The target is a cupin type-2 domain-containing protein from Actinomycetes. The site lies where a strand near its N-terminus runs into a long loop, beside a helical region rich in hydrophobic side chains.

Target sequence: MADFVIREWRLDPFPGDQAPLHVHHRGDEAFYVLDGLLDVQDGTTRHRLEPGSLHVVTAGSPHTFATVGDTGARILVIMSPEVDALVAALHSGESSDLASVWEQHHSSLA

The binder is an antibody Fv, with each chain numbered sequentially rather than by an antibody scheme.

Starting sequences: VH: QVQLQESGPGLVKPSETLSLTCTVSGFEMIGSPWHWVRQAPGKGLEWLGVIKWFYFTHYNTPFTSRLTISVDTSKNQFSLKLSSVTAADTAVYYCARFGGTYLAHWGQGTLVTVSS VL: EIVLTQSPDFQSVTPKEKVTITCRASQSIGKNLHWYQQKPDQSPKLLIKHASTLVSGIPSRFSGSGSGTDFTLTINSLEAEDAATYYCQQVDGYTVTFGQGTKLEIK

The predicted pose of the binder on its target:
């Protein structure tokens, strides 16, 4: 079993954050920019990542991310299998209780 | 190449729930905003709402009490449910993908008729 | 809420003529105004993004101009295939708004 999962996400431009501000209580999450620009909020600081930049959000830190301007971003997200499963569960269309989905994956909204 | 295709019943009875699905092919859904737009016969385009991942949704004000948009990325689909329909909800329904501040890709549209 | 008002609602036109369609926003939207063409029984097609940027594959007879509140779509030498309804569109926050449409017919 791998200790982490790597996904390539192609983020279209969107005004505002891509996800609600949230916390993963187990496992770190990393963002690596392949193209475009990404803002990562980690705690109270926003970090602007250019292509080739990496930022690691440690377990317990409130975080979110956003595209910058109209170009979008192409990124690699490195996460635990549990966080990857959370993302899949949030988008399955089968859960009627999203709050419990976050809790079952040891994560919470901030 | 991105393709969007609407599917669902073409006829819905008044007071029931209109339910449509948009199947996306040639593109992964995570990271993109997905939209529903409708057009009543002979009328203009009316934006209904948007969903993006983490169940972020935003609906046009007249629809906030009746509209639900949902997504299932494992099936590469997103869906529309509009409750308590009337004849005024008869329209061609389009799904679309946002490309910044504009709708770059559109489905072919599907006519839904609300009639007894 | 930002309202987009198109003018005219309808125009009967002759091939080869220059056609001008306007879109007025109720408040400034910079250059974030986009134009679509919709032929009968078809989905809308993006023509121009960001007021003036022609989308790849769209004929050069189409052009757009404007900024702030007043925007114009121009067809410099109308062809019969350009008979369609044209919509302007903007987004404010997350809310998408269309103009009411301008229908062009060939005389």
């Amino acid at each position: 079993m791998a200790d982490f999962v790597i996904r390539e996400w192609r983020l279209d431009p969107f005004p505002g954050d891509q996800a609600p501000l949230h916390v993963h209580h187990r496992g770190d999450e990393a963002f690596y920019v392949l193209d475009g620009l990404l803002d990562v909020q980690d705690g109270t600081t926003r970090h602007r990542l250019e292509p080739g930049s990496l930022h690691v959000v440690t377990a317990g830190s409130p975080h979110t991310f956003a595209t910058v301007g109209d170009t979008g971003a192409r990124i690699l997200v490195i996460m635990s299998p549990e966080v990857d499963a959370l993302v899949a569960a949030l988008h399955s269309g089968e859960s009627s209780d999203l709050a419990s989905v976050w809790e079952q994956h040891h994560s919470s909204l901030a | 190449q991105v393709q969007l295709q609407e599917s669902g019943p073409g006829l819905v009875k008044p007071s029931e729930t209109l339910s449509l699905t948009c199947t996306v092919s040639g593109f992964e859904m995570i990271g993109s905003p997905w939209h529903w737009v409708r057009q009543a016969p002979g009328k203009g385009l009316e934006w209904l709402g948007v969903i993006k991942w983490f169940y972020f949704t935003h609906y046009n004000t007249p629809f906030t009490s009746r509209l639900t948009i949902s997504v299932d990325t494992s099936k590469n689909q997103f869906s529309l449910k509009l409750s308590s329909v009337t004849a005024a909800d008869t329209a061609v329904y389009y799904c679309a993908r946002f490309g910044g501040t504009y709708l770059a890709h559109w489905g072919q549209g599907t006519l839904v008729t609300v009639s007894s | 809420e930002i309202v987009l008002t198109q003018s005219p609602d309808f125009q009967s036109v002759t091939p080869k003529e220059k056609v001008t369609i306007t879109c007025r926003a109720s408040q400034s939207i910079g250059k974030n105004l986009h134009w679509y063409q919709q032929k009968p029984d078809q989905s809308p097609k993006l023509l121009i993004k960001h007021a003036s940027t022609l989308v790849s594959g769209i004929p050069s007879r189409f052009s757009g101009s404007g900024s702030g509140t007043d925007f114009t779509l121009t067809i410099n030498s109308l062809e019969a295939e350009d008979a369609a309804t044209y919509y302007c569109q903007q987004v404010d926050g997350y809310t998408v708004t269309f103009g009411q449409g301008t229908k062009l017919e060939i005389k």

All structures and binding effects described here are predictions, not measurements.

At the start, heavy CDR-H1 lies along target Trp9, Asp12 and Phe14, while CDR-H2 reaches between the loop around target Gln18 and the helices. Heavy framework residues meet target His91 to Gly93, and light Tyr94 rests on target Phe14 and Pro15. Each design is made from, and compared with, the best one so far, called the parent.

## Design 1: heavy p.Pro33Arg

Heavy Pro33, in CDR-H1, rests against target Asp12 and Phe14. The calculation neither favors nor disfavors arginine here, so proline stays. Arg33 keeps the Phe14 contact and hydrogen-bonds to the backbone of target Pro13. Elsewhere, heavy Tyr55 gains a hydrogen bond to target Trp102 and heavy Lys52 loses its bond to target Gln18, so gains and losses may cancel.

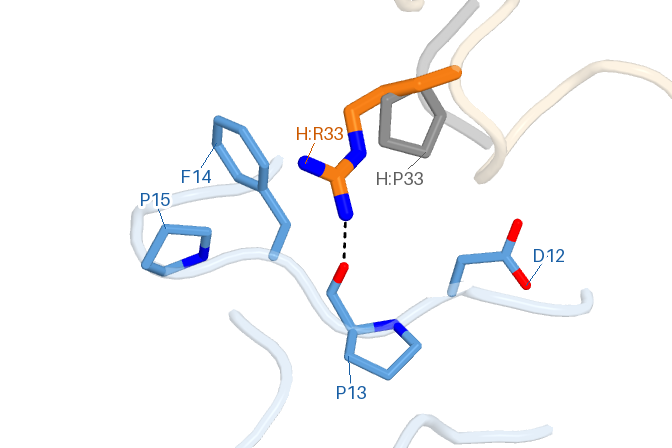
Heavy p.Pro33Arg, with the old side chain gray, the new one orange, and target Asp12, Pro13, Phe14 and Pro15 blue. Here and below, any dashes link polar atoms that lie close in one sampled model; some don't hold up in repeat predictions, and the text doesn't count them.

## Design 2: heavy p.Arg97Lys

In CDR-H3, heavy Arg97 forms a salt bridge with target Asp12. Lysine comes out about level, and the parent is unchanged. The salt bridge survives, suggesting that positive charge matters more here than the shape of the group carrying it.

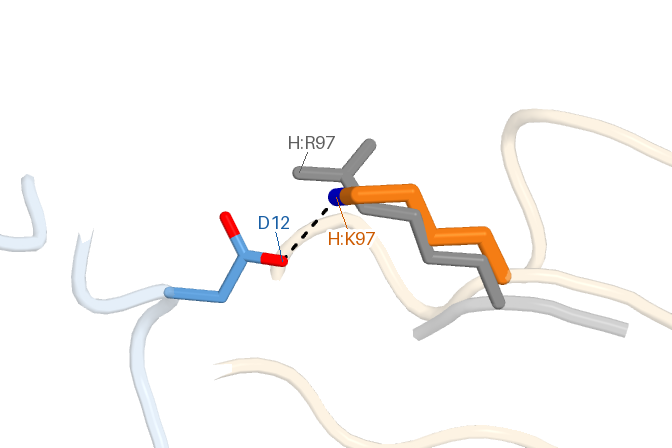
Heavy p.Arg97Lys beside target Asp12.

## Design 3: heavy p.Phe54Thr

Heavy Phe54, in CDR-H2, nestles among target Ala19, Pro20, Val87, Leu90 and Trp102, and its backbone hydrogen-bonds to His91. Threonine is disfavored by the calculation and is dropped. No reliable pose emerges, but a small polar side chain probably cannot fill this hydrophobic pocket.

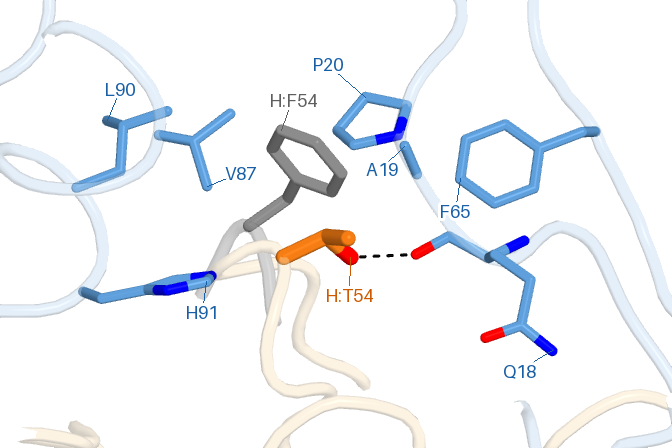
Heavy p.Phe54Thr among target Ala19, Pro20, Val87, Leu90 and His91.

## Design 4: heavy p.Phe54Asn/p.Gly99Met

The same pocket-filling phenylalanine becomes asparagine, while heavy Gly99, a CDR-H3 residue that only grazes target Pro13, becomes methionine. The calculation disfavors the pair, and the parent stands. The pose is uncertain. Losing the ring is a plausible cause, though the mutations cannot be judged separately.

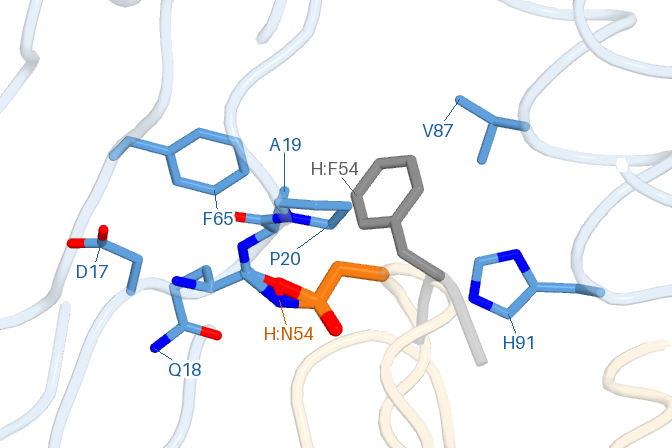
Heavy p.Phe54Asn near target Gln18, Ala19, Pro20, Val87 and His91.

## Design 5: heavy p.Lys52Trp/p.Phe98Asp

Heavy Lys52, in CDR-H2, lies against target Phe14 and Gln18 and hydrogen-bonds to the latter. Heavy Phe98, in CDR-H3, brushes target Asp12 and Pro13. This combination is strongly disfavored and is discarded. There is no dependable structure to inspect: tryptophan might crowd the target loop, or the new carboxylate might repel Asp12.

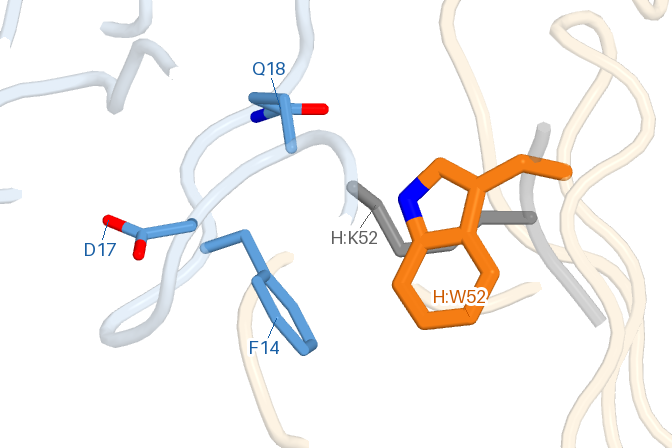
Heavy p.Lys52Trp with target Phe14, Asp17 and Gln18.

## Design 6: heavy p.Gly31Leu

Heavy Gly31, in CDR-H1, makes a backbone-to-backbone hydrogen bond with target Asp12. Leucine is disfavored by the calculation, so glycine remains. The complex cannot be modelled with confidence, but such a close approach of backbones may suit a residue without a side chain.

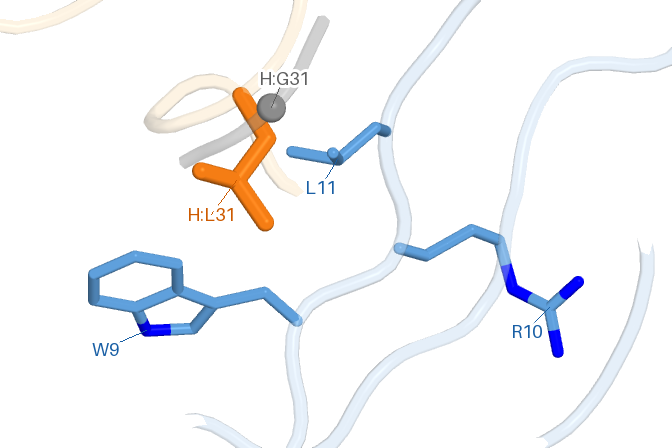
Heavy p.Gly31Leu beside target Trp9, Arg10 and Leu11.

## Design 7: heavy p.Lys52Asn/p.Tyr55Leu

Both mutations fall in CDR-H2, where heavy Lys52 contacts target Phe14 and Gln18, and heavy Tyr55 touches target Leu98. The calculation shows no clear preference, and neither is kept.

Asn52 hydrogen-bonds to the Gln18 backbone but leaves Phe14, and Leu55 settles on target Leu90. Heavy Trp53 trades its hydrogen bond to Gln18 for one from its backbone to target His91, while heavy Phe54 loses touch with Leu90. The contacts seem to be rearranged without net benefit.

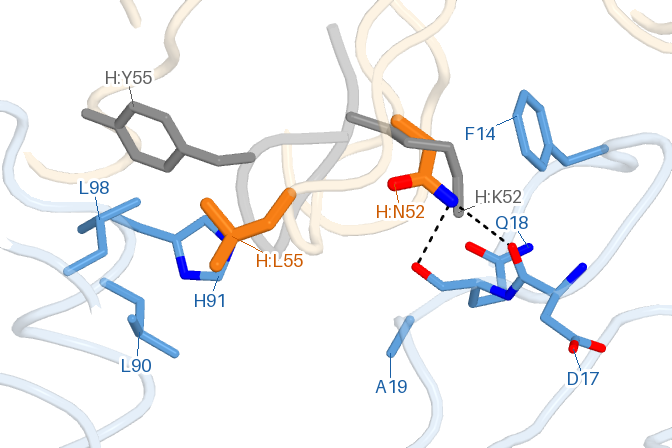
Heavy p.Lys52Asn/p.Tyr55Leu with target Phe14, Gln18, Leu90, His91 and Leu98.

## Design 8: heavy p.Gly31Gln

A polar side chain now goes onto heavy Gly31, the backbone partner of target Asp12. The calculation disfavors it, leaving the parent in place. Again no trustworthy pose results. Since glutamine and leucine both lose ground, polarity is unlikely to be the deciding property.

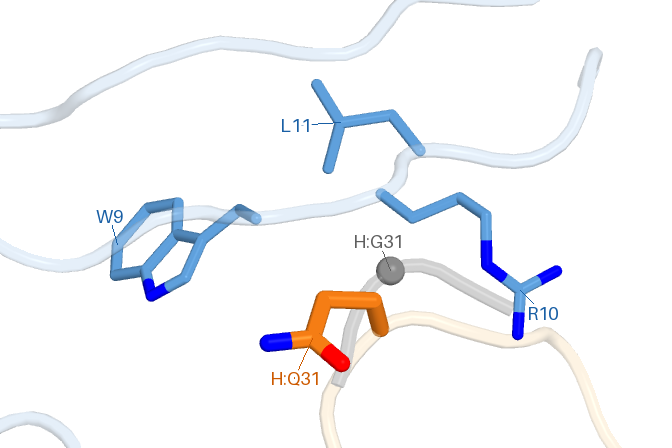
Heavy p.Gly31Gln beside target Trp9, Arg10 and Leu11.

## Design 9: heavy p.Gly99Trp

Heavy Gly99, scarcely in contact with target Pro13, receives the largest side chain. Tryptophan is favored by the calculation, and this design becomes the parent. Trp99 lies against target Asp12 and Pro13 and hydrogen-bonds to the backbone of target Asp70. Next door, heavy Gly100 gains a backbone-to-backbone hydrogen bond with Pro13. The indole probably covers unused surface and helps seat CDR-H3.

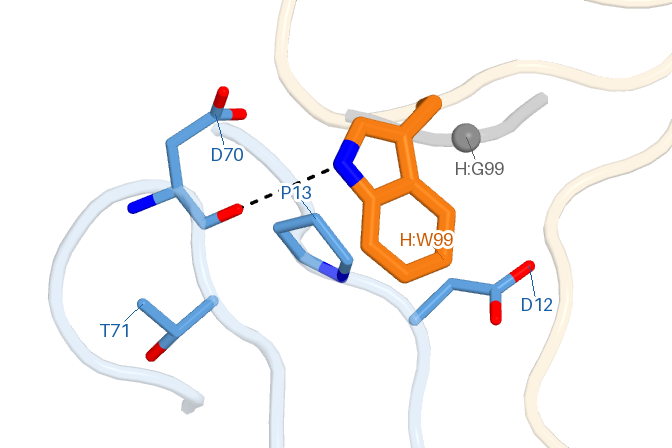
Heavy p.Gly99Trp with target Asp12, Pro13, Asp70 and Thr71.

## Design 10: heavy p.Lys52Gln

Heavy Lys52, which touches target Phe14 and Gln18 and hydrogen-bonds to Gln18, now changes alone. The calculation strongly favors glutamine, which is carried forward.

Gln52 keeps the Phe14 contact and the hydrogen bond. Around it, new packing appears between heavy Trp53 and target Gln18, heavy Phe54 and target Trp9, and heavy Phe56 and target Ala19. A neutral amide is generally less costly to bury than a charged amine, which may let CDR-H2 settle closer. The shorter asparagine of design 7 misses Phe14, so reach may also matter, though that design carries a second mutation.

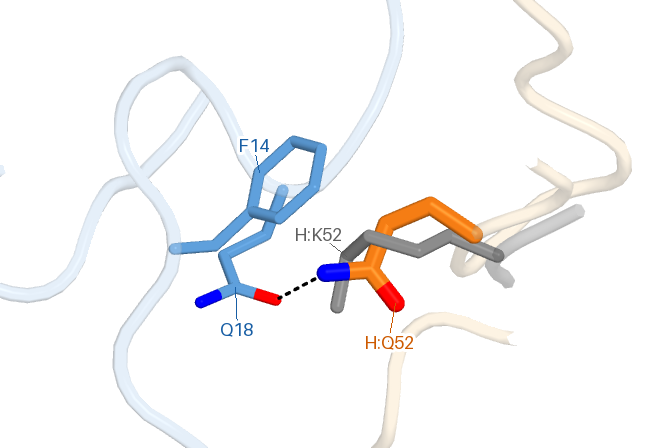
Heavy p.Lys52Gln with target Phe14 and Gln18.

## Design 11: heavy p.Trp53Ser/p.Tyr55Ala

Two aromatic residues of CDR-H2 shrink. In the parent, heavy Trp53 contacts target Trp9, Leu11 and Gln18, and heavy Tyr55 contacts target Leu90 and Leu98. The pair is favored by the calculation, and both mutations join the parent.

Ser53 makes a backbone-to-backbone hydrogen bond with Gln18, Ala55 still touches Leu90, and heavy Ile30 picks up contact with Trp9. Less bulk around heavy Phe54 may let the loop fit better, but neither mutation can be credited alone.

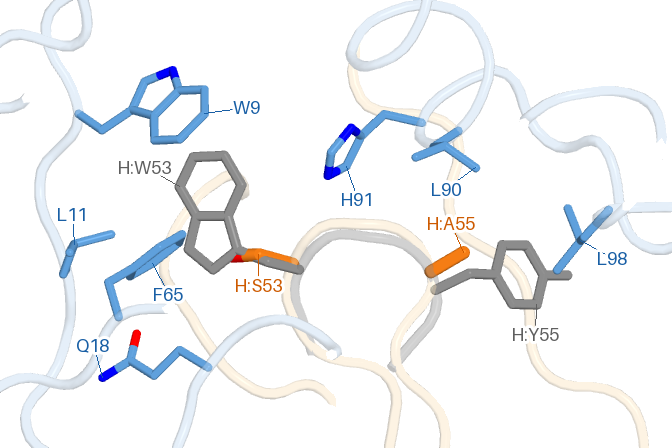
Heavy p.Trp53Ser/p.Tyr55Ala with target Trp9, Leu11, Gln18, Leu90 and Leu98.

## Design 12: heavy p.Gly31Ala

Just a methyl group is added to heavy Gly31, whose backbone still pairs with target Asp12. Alanine is disfavored and is not retained. It keeps the hydrogen bond and adds contact with target Leu11, so the contacts do not explain the result. The loop may need a backbone conformation that glycine adopts more easily.

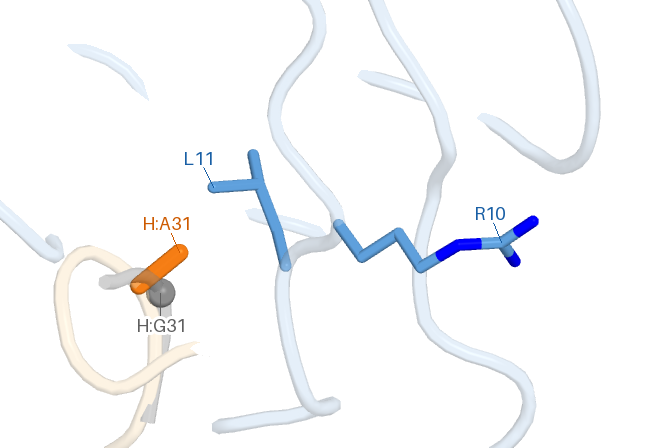
Heavy p.Gly31Ala beside target Arg10 and Leu11.

## Design 13: heavy p.Trp99Arg

Heavy Trp99, lying on target Asp12 and Pro13, gives way to a positively charged residue. The calculation disfavors the exchange, so tryptophan stays. Despite the nearby aspartate, Arg99 only skims these residues. A broad, rigid ring seems to suit this surface better than a flexible, charged chain.

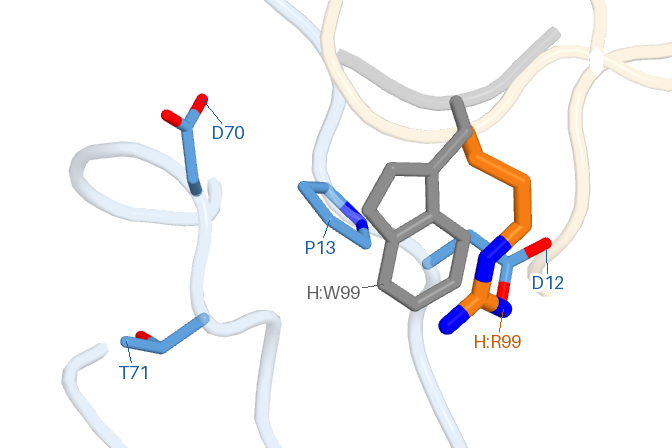
Heavy p.Trp99Arg with target Asp12, Pro13, Asp70 and Thr71.

## Design 14: heavy p.Phe56Val

Heavy Phe56, in CDR-H2, covers target Ala19 and Pro20. Valine is strongly disfavored by the calculation and is set aside. Val56 reaches only Pro20, and heavy Ser53 swaps its backbone pairing with target Gln18 for a different hydrogen bond to that residue. In CDR-H3, heavy Phe98 and Thr101 lose target Phe14 and Pro15, respectively. The ring may therefore help position the whole target loop against the antibody.

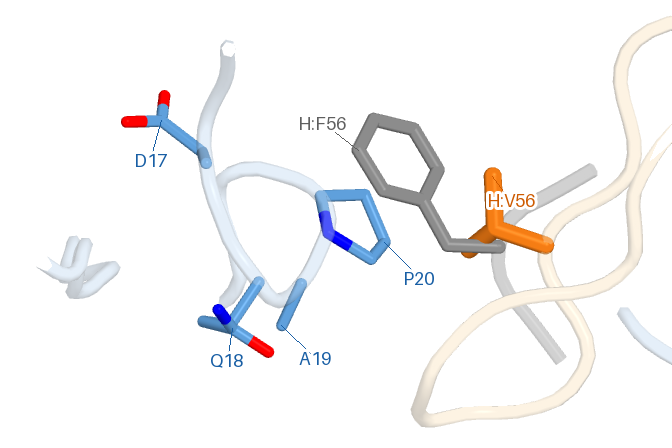
Heavy p.Phe56Val with target Asp17, Gln18, Ala19 and Pro20.

## Design 15: heavy p.Ser32Gln/p.Trp99Tyr

Heavy Ser32, in CDR-H1, hydrogen-bonds to target Arg10 and Asp12, while heavy Trp99 covers target Asp12 and Pro13. The calculation disfavors this design, and the parent holds. Gln32 bonds to the Arg10 backbone but merely touches Asp12. Tyr99 keeps tryptophan's partners, and heavy Phe54 loses target Pro20. The missing bond to Asp12, the smaller ring, or both could be responsible.

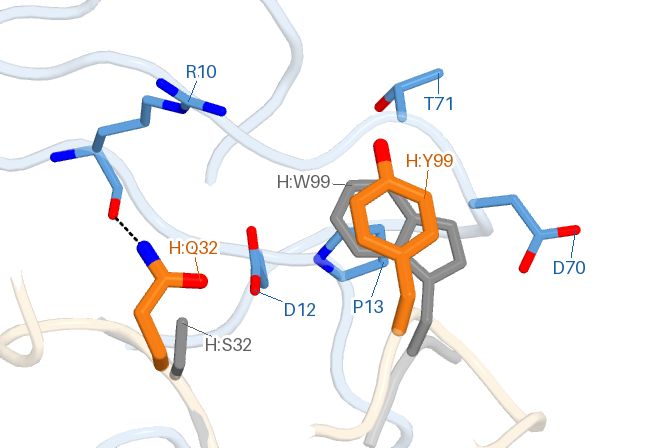
Heavy p.Ser32Gln/p.Trp99Tyr with target Arg10, Asp12, Pro13, Asp70 and Thr71.

## Design 16: heavy p.Gly31Ile

A branched hydrophobic residue replaces heavy Gly31 opposite the backbone of target Asp12. It is disfavored by the calculation, and glycine is kept.

Ile31 preserves the backbone bond and contacts target Trp9 and Leu11. Heavy Gln52 gains a hydrogen bond to target Gln18, and heavy Ala55 reaches target Leu98. However, heavy Ile30 loses Trp9, heavy Phe54 loses target Pro20, and heavy Ser53 bonds to the Gln18 backbone through its side chain instead of its main chain. As with the other replacements here, giving up glycine's compactness or flexibility seems to cost more than a side chain returns.

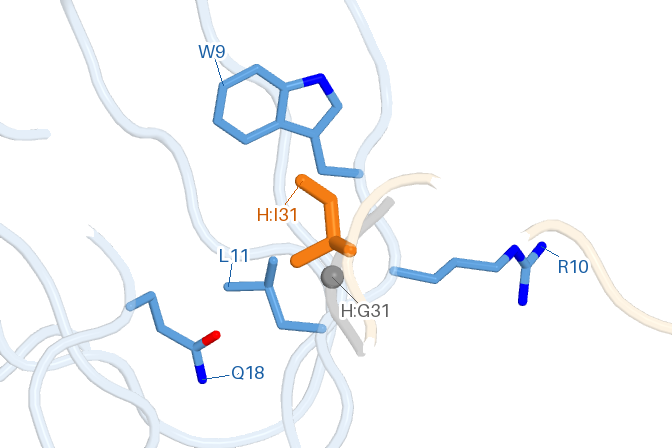
Heavy p.Gly31Ile with target Trp9, Arg10, Leu11 and Gln18.

## Design 17: heavy p.Phe54Asn

In this parent, heavy Phe54 is surrounded by target Trp9, Ala19, Pro20, His22, Phe65, Val87, Leu90 and Trp102, with its backbone bonded to His91. The calculation strongly disfavors asparagine, and the parent is unchanged. No convincing pose is found. This time the mutation stands alone, and together with the threonine result it suggests that the pocket needs a large nonpolar occupant.

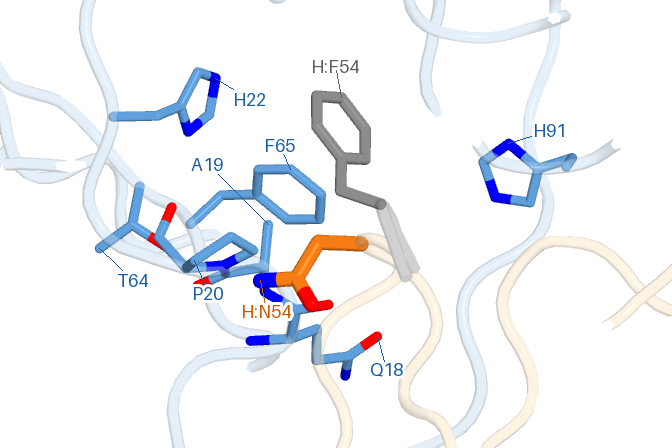
Heavy p.Phe54Asn, laid onto the parent's pose, near target Ala19, Pro20, His22, Phe65 and His91.

## Design 18: heavy p.Phe98Leu / light p.Thr53Glu

Heavy Phe98 leans on target Phe14, whereas light Thr53, in CDR-L2, has no consistent contact with the target. Together the mutations are favored by the calculation, and both are kept. Leu98 still meets Phe14, and Glu53 likewise has no regular partner, so the contacts leave the gain unexplained. A better fit by leucine and an indirect effect of the new charge are both possible.

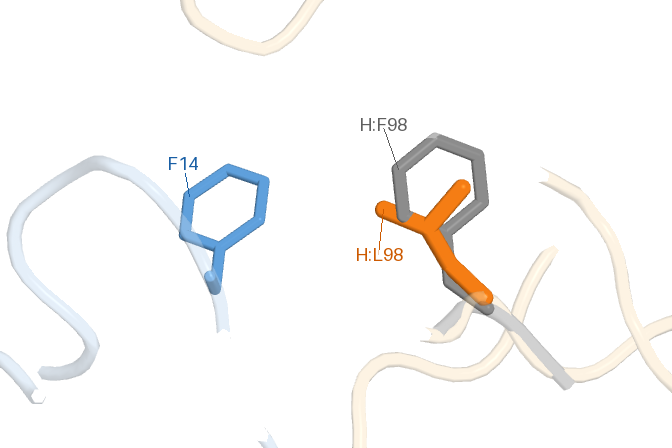
Heavy p.Phe98Leu beside target Phe14.

## What the target wants

Design 18 is the best overall, and the calculation strongly favors it over the start, with a confidently predicted interface. It carries heavy p.Lys52Gln/p.Trp53Ser/p.Tyr55Ala/p.Phe98Leu/p.Gly99Trp and light p.Thr53Glu.

Final sequences: VH: QVQLQESGPGLVKPSETLSLTCTVSGFEMIGSPWHWVRQAPGKGLEWLGVIQSFAFTHYNTPFTSRLTISVDTSKNQFSLKLSSVTAADTAVYYCARLWGTYLAHWGQGTLVTVSS VL: EIVLTQSPDFQSVTPKEKVTITCRASQSIGKNLHWYQQKPDQSPKLLIKHASELVSGIPSRFSGSGSGTDFTLTINSLEAEDAATYYCQQVDGYTVTFGQGTKLEIK

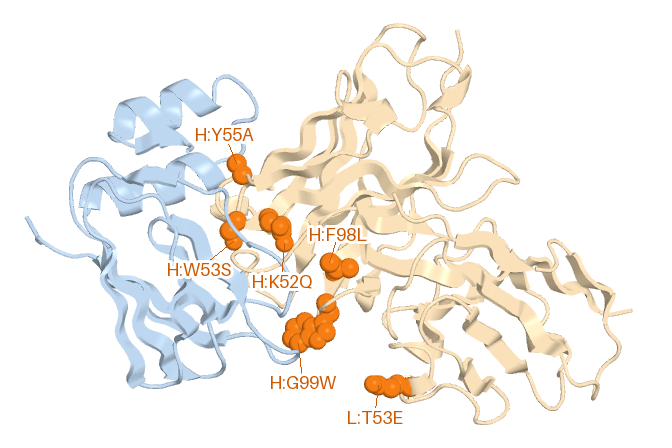
The whole final complex, with the target pale blue, the binder pale orange, and side chains that differ from the start as orange spheres.

In heavy CDR-H2, the predictions favor Phe54 in the pocket between the target's loop and helices, Phe56 over target Ala19 and Pro20, and a neutral Gln52 against target Phe14 and Gln18. Small residues at heavy 53 and 55 are favored as a pair.

Around target Asp12, the favored arrangement has heavy Gly31 pairing with the backbone, heavy Ser32 supplying a hydrogen bond, and arginine or lysine at heavy 97 forming a salt bridge. Heavy Trp99 adds a broad ring over target Asp12 and Pro13. Heavy Leu98 meets target Phe14, though its advantage is seen only together with light Glu53. Heavy framework residues 71 to 73 and light Tyr94 also support the modelled interface, but their preferences are untested.

The predictions argue against adding a side chain at heavy 31, placing a small polar residue at heavy 54, shrinking heavy 56 to valine, or putting arginine at heavy 99. They favor large rings where the target offers a pocket or an open surface, and small residues where the backbones meet.